Student: How does a nanobody grip helices where greasy side chains lie beside charged glutamates? That is the problem at this site on an SDR family NAD(P)-dependent oxidoreductase from Pseudomonadota.

The target: MRLDGKRALVTGGTAGIGLAIARALAAEGAKVILSGRDLARAEAVAATLPDAEAIAADLSRPGDQVRLIEEVAERWPDLALLVNNAGMQVNLPATGLGDAGLADQMRAEVELNLTAPALLSLGLMPVLARQDEAAVVNITSGLAIVPKRTAPVYCATKAGLRNLTRSLRFRCEDAAPTVRMIDVVMSYVDTAMTAGRSGKKISADAAAADVLSGLRRGRDIVWVGKTRVLRWLDCLLPGLATRILRNS

The starting nanobody: QVQLVESGGGLVQAGDSLTLSCAASGRTFGLYNMGWFRQHPGKEREFVASITYDGDSTYYADSVKGRFTISRDDVKNMVYLQMNSLKPEDTAVYYCAARFPLLNPRRLEDYKYWGQGTQVTVSS

Predicted complex (target, then binder):
């Protein structure tokens, strides 16, 4: 799709991959809306971009999910791009369960990583479907394909998001053919979330460049960084893929 | 950002027909699912009918199925309720309401914009 002049919403757009995507979109002439939990932070980040606005939402909260949909549809009926990037990862201890209130964290994790993308995609579809060309980008993970043992619900939510994206693509093909559903299979990216982890990381800017390339080319699936290799490794040598990634 | 104004209410006889109209304003009207509710004296508002933003699906309360028809005209920004075979128990104030898609068509709390209502009185 052409990105110049397109209205784009980026969830979790104030840091990490979301910010890198927002910057890359703005550099291509897109009109960017940054979503984040903290309005002041989102406004400060938006002020650094050529054409950006800010909106506050905690997408782990069901009330904020619906409110964000309504507000975006009313304020920006020209919305052509939705980037579902906001996410969190709940890690278990190496052994046992610890005592960190995992039930509440895991509920928030499902809401943020899976429910919010589903509701935003469906709730904003009437707006997106009116545009001559539009897209929904769902940021998934290589962990959706080969999970790791320390983040079981995270991996499950990313696998669910991949399947949701594919199911919505079928609906768009039949009923909203101007809307493309894009699955971005993300790798480890050098951000504050991954600071201190071992293993090779791709830069946030390099990952964002891959996302934009996929958008411009009209790809259904974008393989970022090492997920290009993981795709073939899991297909051909699933036991080796498991041994490499289960303890990652 | 959507404003709704009902019209077409009045006094009619049992067995008569009546058409209610809802004039909508606002640039985002076509993005909303629309509904009709009614309020009998001393009671809470109850669901009557709804229609999706694209007009493809309609829903009715059991008490009005087969007698009432909801429709919409997005060129004129109008919602209609055709009421046939009216009964004295249809006497109420009728409200037009707007709901964002994905929310429950029967649940009052899910409707964000409301008209002021129009009185329908059906005498026996």
């Amino acid at each position: 799709m052409r990105l110049d002049g397109k209205r784009a919403l980026v969830t979790g757009g104030t840091a990490g991959i979301g910010l890198a995507i927002a910057r890359a979109l703005a550099a291509e002439g897109a009109k960017v809306i940054l979503s984040g939990r903290d309005l002041a932070r989102a406004e400060a980040v938006a002020a650094t971009l050529p054409d950006a606005e800010a909106i506050a939402a905690d997408l782990s909260r069901p009330g904020d999910q619906v409110r964000l949909i309504e507000e975006v549809a009313e304020r920006w009926p020209d919305l052509a791009l939705l980037v579902n990037n906001a996410g969190m990862q709940v890690n278990l201890p190496a052994t046992g369960l610890g005592d960190a209130g995992l039930a509440d964290q895991m509920r928030a994790e499902v809401e943020l990583n899976l429910t919010a993308p589903a509701l935003l995609s469906l709730g904003l579809m009437p707006v997106l479907a009116r545009q001559d060309e539009a897209a929904v980008v769902n940021i998934t993970s290589g962990l959706a394909i080969v999970p790791k043992r320390t983040a079981p619900v995270y991996c499950a939510t990313k696998a669910g998001l991949r399947n949701l994206t594919r199911s919505l693509r079928f609906r768009c093909e039949d009923a909203a053919p101007t809307v493309r559903m894009i699955d971005v299979v993300m790798s480890y990216v050098d951000t504050a979330m991954t600071a201190g982890r071992s293993g090779k990381k791709i830069s946030a800017d390099a990952a964002a460049a891959d996302v934009l390339s996929g958008l411009r080319r009209g790809r259904d699936i974008v393989w970022v960084g090492k997920t290009r290799v993981l795709r073939w490794l899991d297909c051909l040598l699933p036991g080796l893929a498991t041994r490499i990634l289960r303890n990652s | 950002q959507v404003q709704l104004v009902e019209s077409g209410g009045g006094l009619v006889q049992a067995g008569d027909s009546l058409t209610l109209s809802c004039a909508a304003s606002g640039r985002t009207f076509g993005l909303y699912n629309m509904g009709w509710f009614r309020q009998h004296p001393g009671k809470e508002r109850e669901f009557v009918a709804s229609i999706t933003y694209d007009g493809d699906s309609t829903y009715y309360a059991d008490s009005v199925k087969g007698r009432f028809t909801i429709s919409r005209d997005d060129v004129k920004n109008m919602v209609y309720l055709q009421m046939n075979s009216l009964k004295p128990e249809d006497t109420a104030v009728y409200y037009c309401a707007a709901r964002f898609p994905l929310l429950n068509p029967r649940r009052l709390e899910d409707y964000k914009y409301w008209g002021q209502g129009t009185q329908v009185t059906v005498s026996s």

Tutor: Structures and binding changes here all come from computer prediction, not measurement. Numbering runs sequentially along each chain. Swaps are always in the binder, and the residues they touch are the target's.

Student: The first trial is G30Q+L31Q+K112H. In CDR1, Gly30 grazes Arg130 and Leu31 rests on Pro126, Val127 and Arg130. In CDR3, Lys112 forms a salt bridge with Glu70. What happens?

Tutor: The variant ranks lower than the start and has no reliable pose. Losing a hydrophobic contact, a charge pair or both may be responsible.

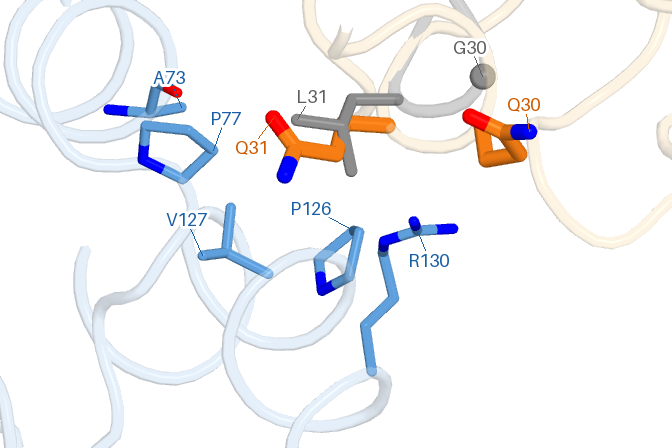
G30Q+L31Q near target Pro126, Val127 and Arg130, with old side chains gray, new ones orange and target residues blue. Here and below, any dashes link polar atoms that lie close in one sampled model; the text follows the consensus of the predictions, so the two can differ.

Student: What about F100W+L102E+Y113H, all in CDR3? Phe100 touches Ile69, Glu70 and Gly123, Leu102 covers Leu119, Leu122 and Gly123, and Tyr113 brushes Glu74.

Tutor: It is disfavored by the calculation, and its placement is uncertain. A carboxylate probably suits the target's leucines poorly, though that swap isn't tested alone.

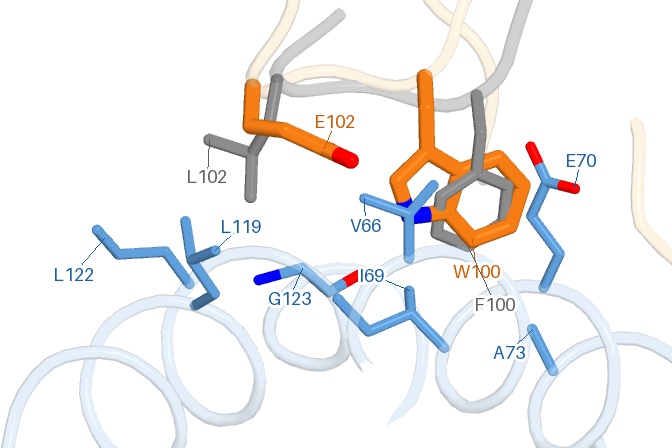
F100W+L102E beside target Ile69, Leu119 and Leu122.

Student: And L31I+Y32R+P101L? Leu31 sits on the Pro126 patch, while Tyr32 and Pro101 have no steady partners.

Tutor: This is predicted to boost binding and becomes the working design. Ile31 meets Ala73 and Pro126, Arg32 forms a salt bridge with Glu70, and Leu101 lies against Gly123, where the lack of a side chain leaves room. Engaging two idle positions plausibly helps.

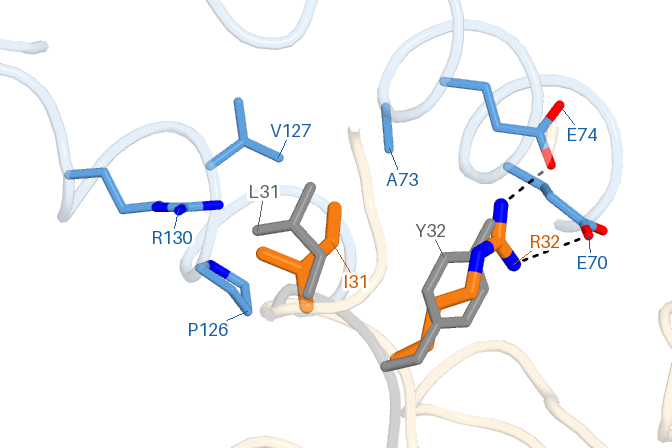
L31I+Y32R with target Glu70, Ala73 and Pro126.

Student: From there, how does R27P+F100G+Y113S fare? Arg27 leans on Pro77, Phe100 on Ile69 and Gly123, and Tyr113 just reaches Glu70.

Tutor: It ranks far lower, with no dependable pose. Glycine removes the ring that covers a nonpolar surface, and proline may distort CDR1.

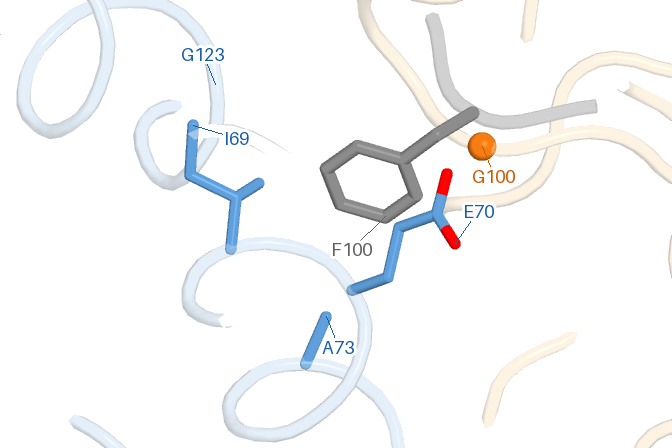
F100G near target Ile69 and Gly123.

Student: Next is T28Y+F100K+L101Y. Thr28 contacts Ala73 and Glu74, Phe100 contacts Ile69, and both Phe100 and Leu101 meet Gly123.

Tutor: That is expected to be a much weaker binder. Its contacts are uncertain, but lysine would bring charge to a greasy spot, and the tyrosines might crowd their neighbors.

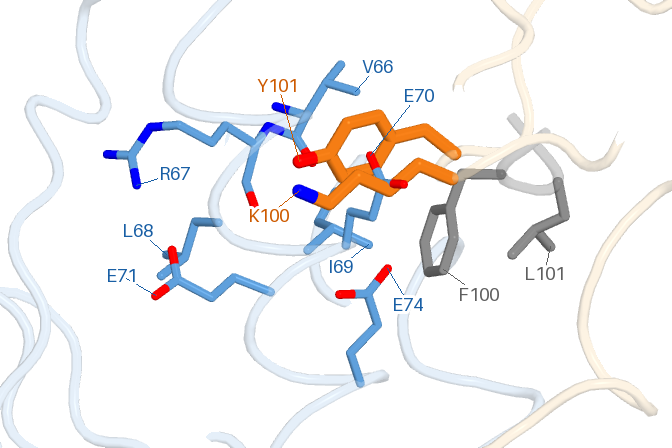
F100K+L101Y, with the variant laid onto the earlier design's pose, near target Val66, Ile69 and Glu70.

Student: What of G30I+R99A? Neither Gly30 nor Arg99 touches the target consistently.

Tutor: The pair is strongly favored by the calculation and joins the working design. Ile30 covers Pro126, Val127 and Arg130, the patch Leu31 occupies in the starting design. Elsewhere, Gln1 and Ile31 reach Glu70, and Arg27 hydrogen-bonds to the backbone of Arg75. Filling that patch is a likely explanation, although Ala99, still without a steady contact, could help by reshaping CDR3.

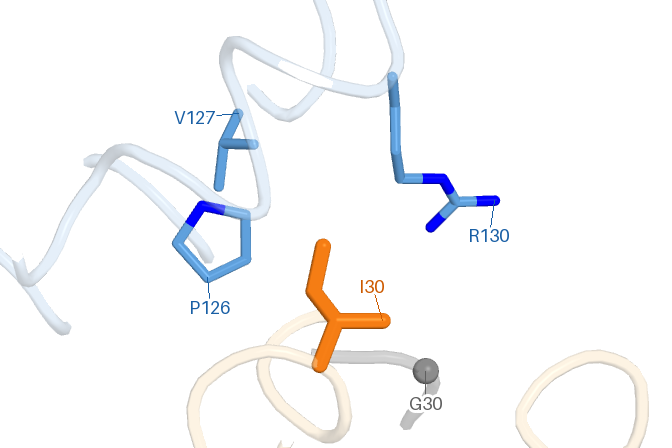
G30I against target Pro126, Val127 and Arg130.

Student: Then I31T+R32T? Ile31 now touches Glu70, Ala73 and Pro126, and Arg32 pairs with Glu70.

Tutor: It is predicted to diminish binding sharply. Thr31 keeps only Pro126, Thr32 has no steady partner, and Arg27 loses its bond to Arg75. Thr28 and Leu101 gain contacts, but these apparently cannot replace the lost bulk and charge.

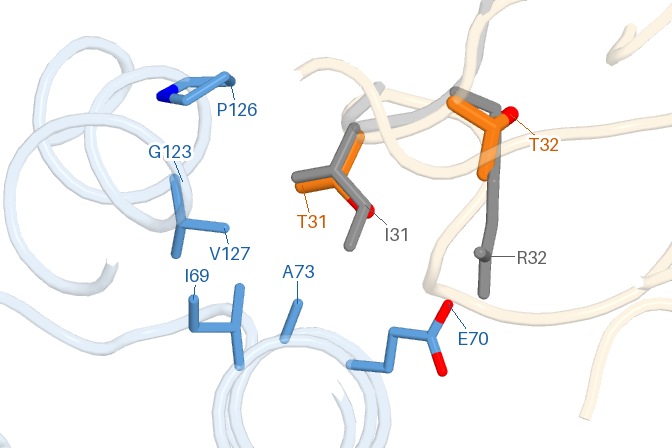
I31T+R32T near target Glu70, Ala73 and Pro126.

Student: How about R32Y+L101F, where Arg32 has that salt bridge and Leu101 rests on Gly123?

Tutor: It ranks lower. Tyr32 and Tyr113 hydrogen-bond to Glu70, and Phe101 spreads over Leu122, Gly123 and Pro126, but Leu102 leaves Leu119. Neutral hydrogen bonds may be a poor trade for a charge pair, or the ring at 101 may displace its neighbor.

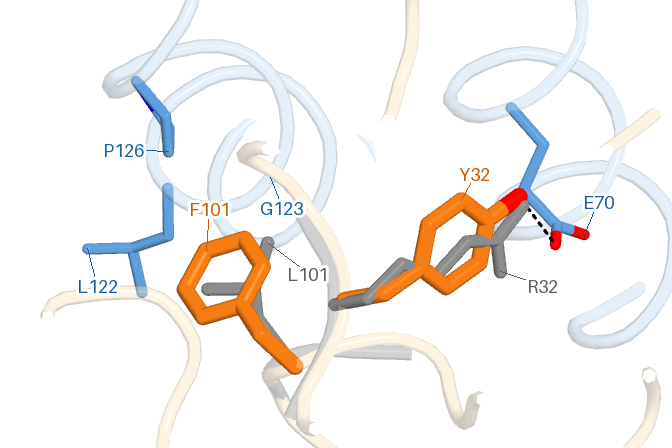
R32Y+L101F with target Glu70, Leu122, Gly123 and Pro126.

Student: Consider R27S+I31F+Y113S. Arg27 hydrogen-bonds to the backbone of Glu74 and Arg75 and lies against Pro77. Ile31 sits among Glu70, Ala73 and Pro126, and Tyr113 skims Glu70.

Tutor: The calculation strongly disfavors it and finds no trustworthy pose. Serine is probably too short for arginine's bonds, and phenylalanine may not fit isoleucine's space.

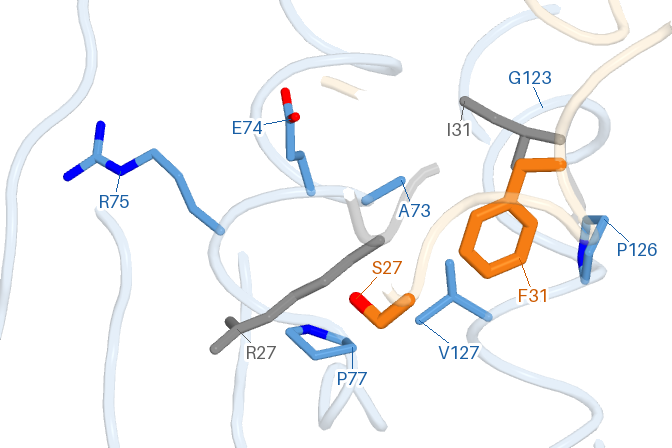
R27S+I31F near target Ala73, Glu74, Arg75 and Pro126.

Student: And R27Y+L101Y? Arg27 holds that same backbone, and Leu101 touches Gly123.

Tutor: A weaker binder is expected. Tyr27 retains only Pro77. Tyr101 hydrogen-bonds to the backbone of Leu122 and covers Gly123 and Pro126, yet Leu102 again loses Leu119. That loss, or the missing bonds at 27, may outweigh the gains.

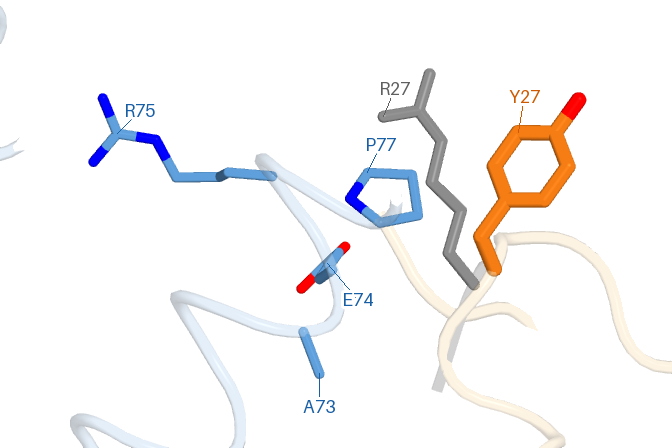
R27Y beside target Glu74, Arg75 and Pro77.

Student: What does R32H+F100Y+Y113F do? Arg32 pairs with Glu70, Tyr113 grazes it, and Phe100 now contacts Val66, Ile69 and Gly123.

Tutor: It ranks much lower. His32 and Phe113 scarcely reach Glu70, Tyr100 keeps Val66 and Ile69 but loses Gly123, and Ile30 slips off Val127. Short, mostly neutral histidine likely cannot replace arginine, and the hydroxyl at 100 may add a cost.

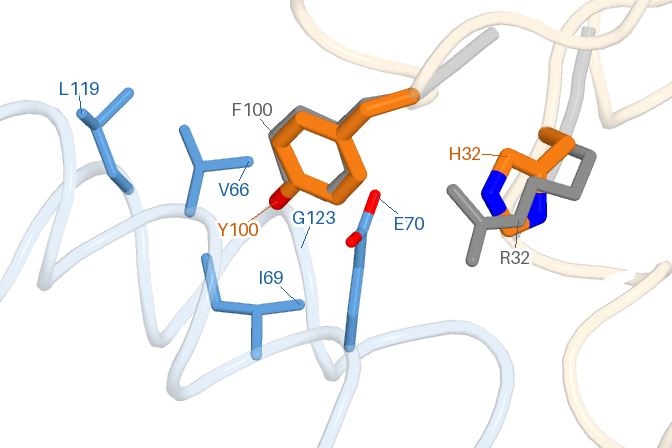
R32H+F100Y with target Val66, Ile69, Glu70 and Gly123.

Student: And R27K+I31T+Y113N? Arg27 bonds to Glu74 and Arg75, Ile31 touches Glu70, Ala73 and Pro126, and Tyr113 brushes Glu70.

Tutor: Predicted binding is greatly diminished. Lys27 keeps Pro77 and its own backbone bond to Glu74, but lacks arginine's bonds to the target backbone. Thr31 makes only glancing contacts, and Asn113 has no steady ones. Charge alone may be insufficient at 27, and threonine again seems too small or polar at 31.

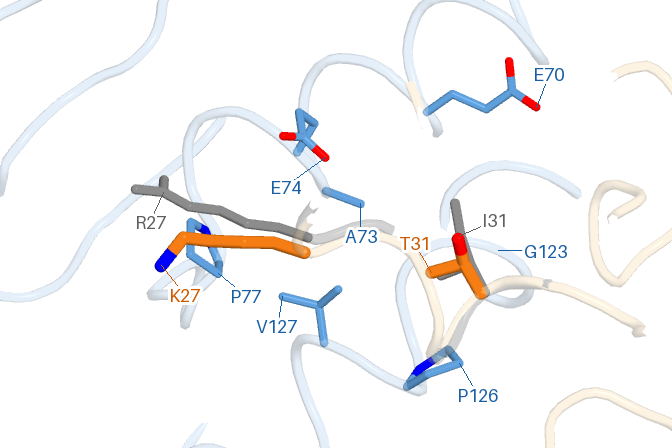
R27K+I31T near target Ala73, Glu74 and Pro77.

Student: What about I31F+F100L? Ile31 has those same partners, and Phe100 lies on Val66, Ile69 and Gly123.

Tutor: It is heavily disfavored by the calculation. The nanobody shifts, putting Phe31 on Pro77, Pro126, Val127 and Arg130 and Leu100 on Glu70, while Arg27 lets go of Glu74. Both swaps stay hydrophobic, so shape seems to matter too.

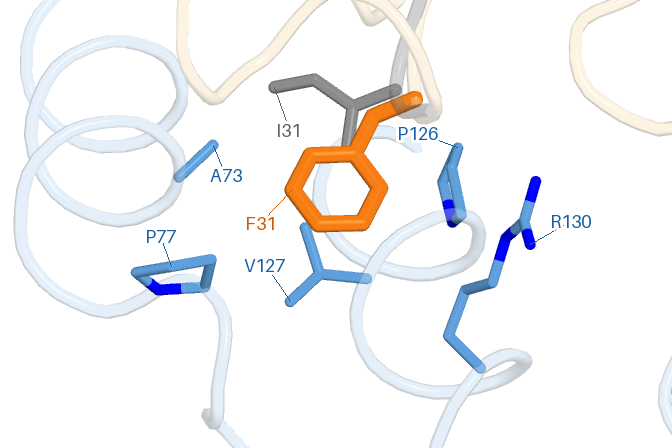
I31F, with the old binder laid onto the new pose, near target Pro77, Pro126, Val127 and Arg130.

Student: How does F100R+L102M fare? Phe100 covers that nonpolar patch, and Leu102 touches Leu119 and Leu122.

Tutor: It is expected to bind far more weakly, and no convincing pose emerges. Methionine is a mild change, so the charge at 100 is the likelier cause, though the two aren't separated.

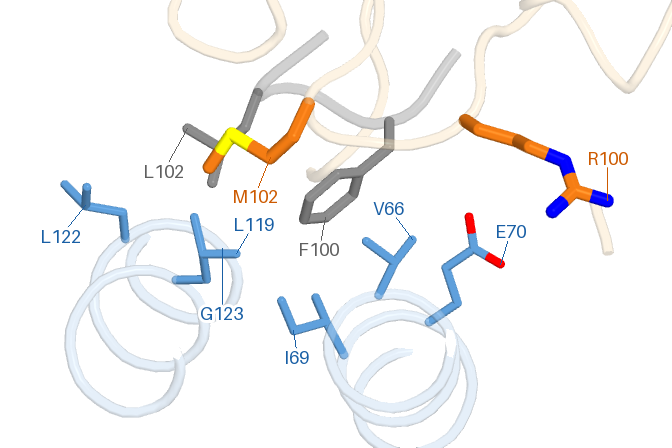
F100R+L102M near target Val66, Ile69, Leu119 and Leu122.

Student: Which design is best overall?

Tutor: The working design carrying G30I+L31I+Y32R+R99A+P101L. It ranks far higher than the start, and its interface is predicted with moderate confidence.

Its sequence: QVQLVESGGGLVQAGDSLTLSCAASGRTFIIRNMGWFRQHPGKEREFVASITYDGDSTYYADSVKGRFTISRDDVKNMVYLQMNSLKPEDTAVYYCAAAFLLLNPRRLEDYKYWGQGTQVTVSS

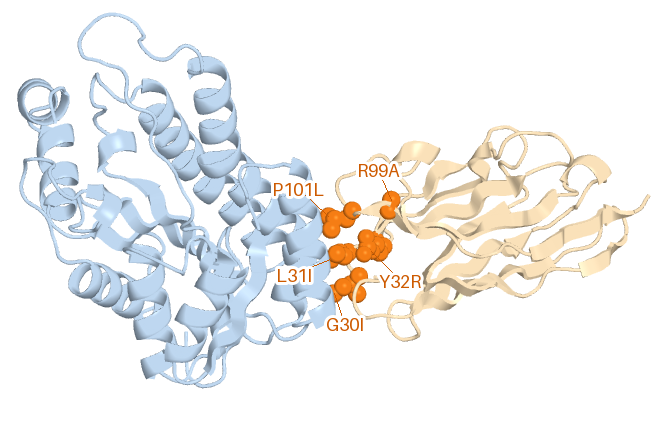
The whole final complex, with the target pale blue, the binder pale orange and side chains that differ from the start as orange spheres.

Student: So what does this target want from a binder?

Tutor: The predictions favor well-fitted hydrophobic side chains flanked by positive ones. In CDR1, that means Ile30 on the target's Pro126, Val127 and Arg130, and Ile31 between Ala73 and Pro126. In CDR3, it means Phe100 on Val66, Ile69 and Gly123, Leu101 on Gly123, and Leu102 on Leu119 and Leu122. The binder's Arg32 and Lys112 pair with Glu70, while its Arg27 bonds to the backbone where a target helix ends.

Because the swaps come in groups, each position's role is an inference. Still, the predictions argue against replacing Phe100 or either of those arginines, putting charge on the nonpolar patches, placing polar residues at 31, or adding aromatic rings at 31 or 101, even when they touch more of the target.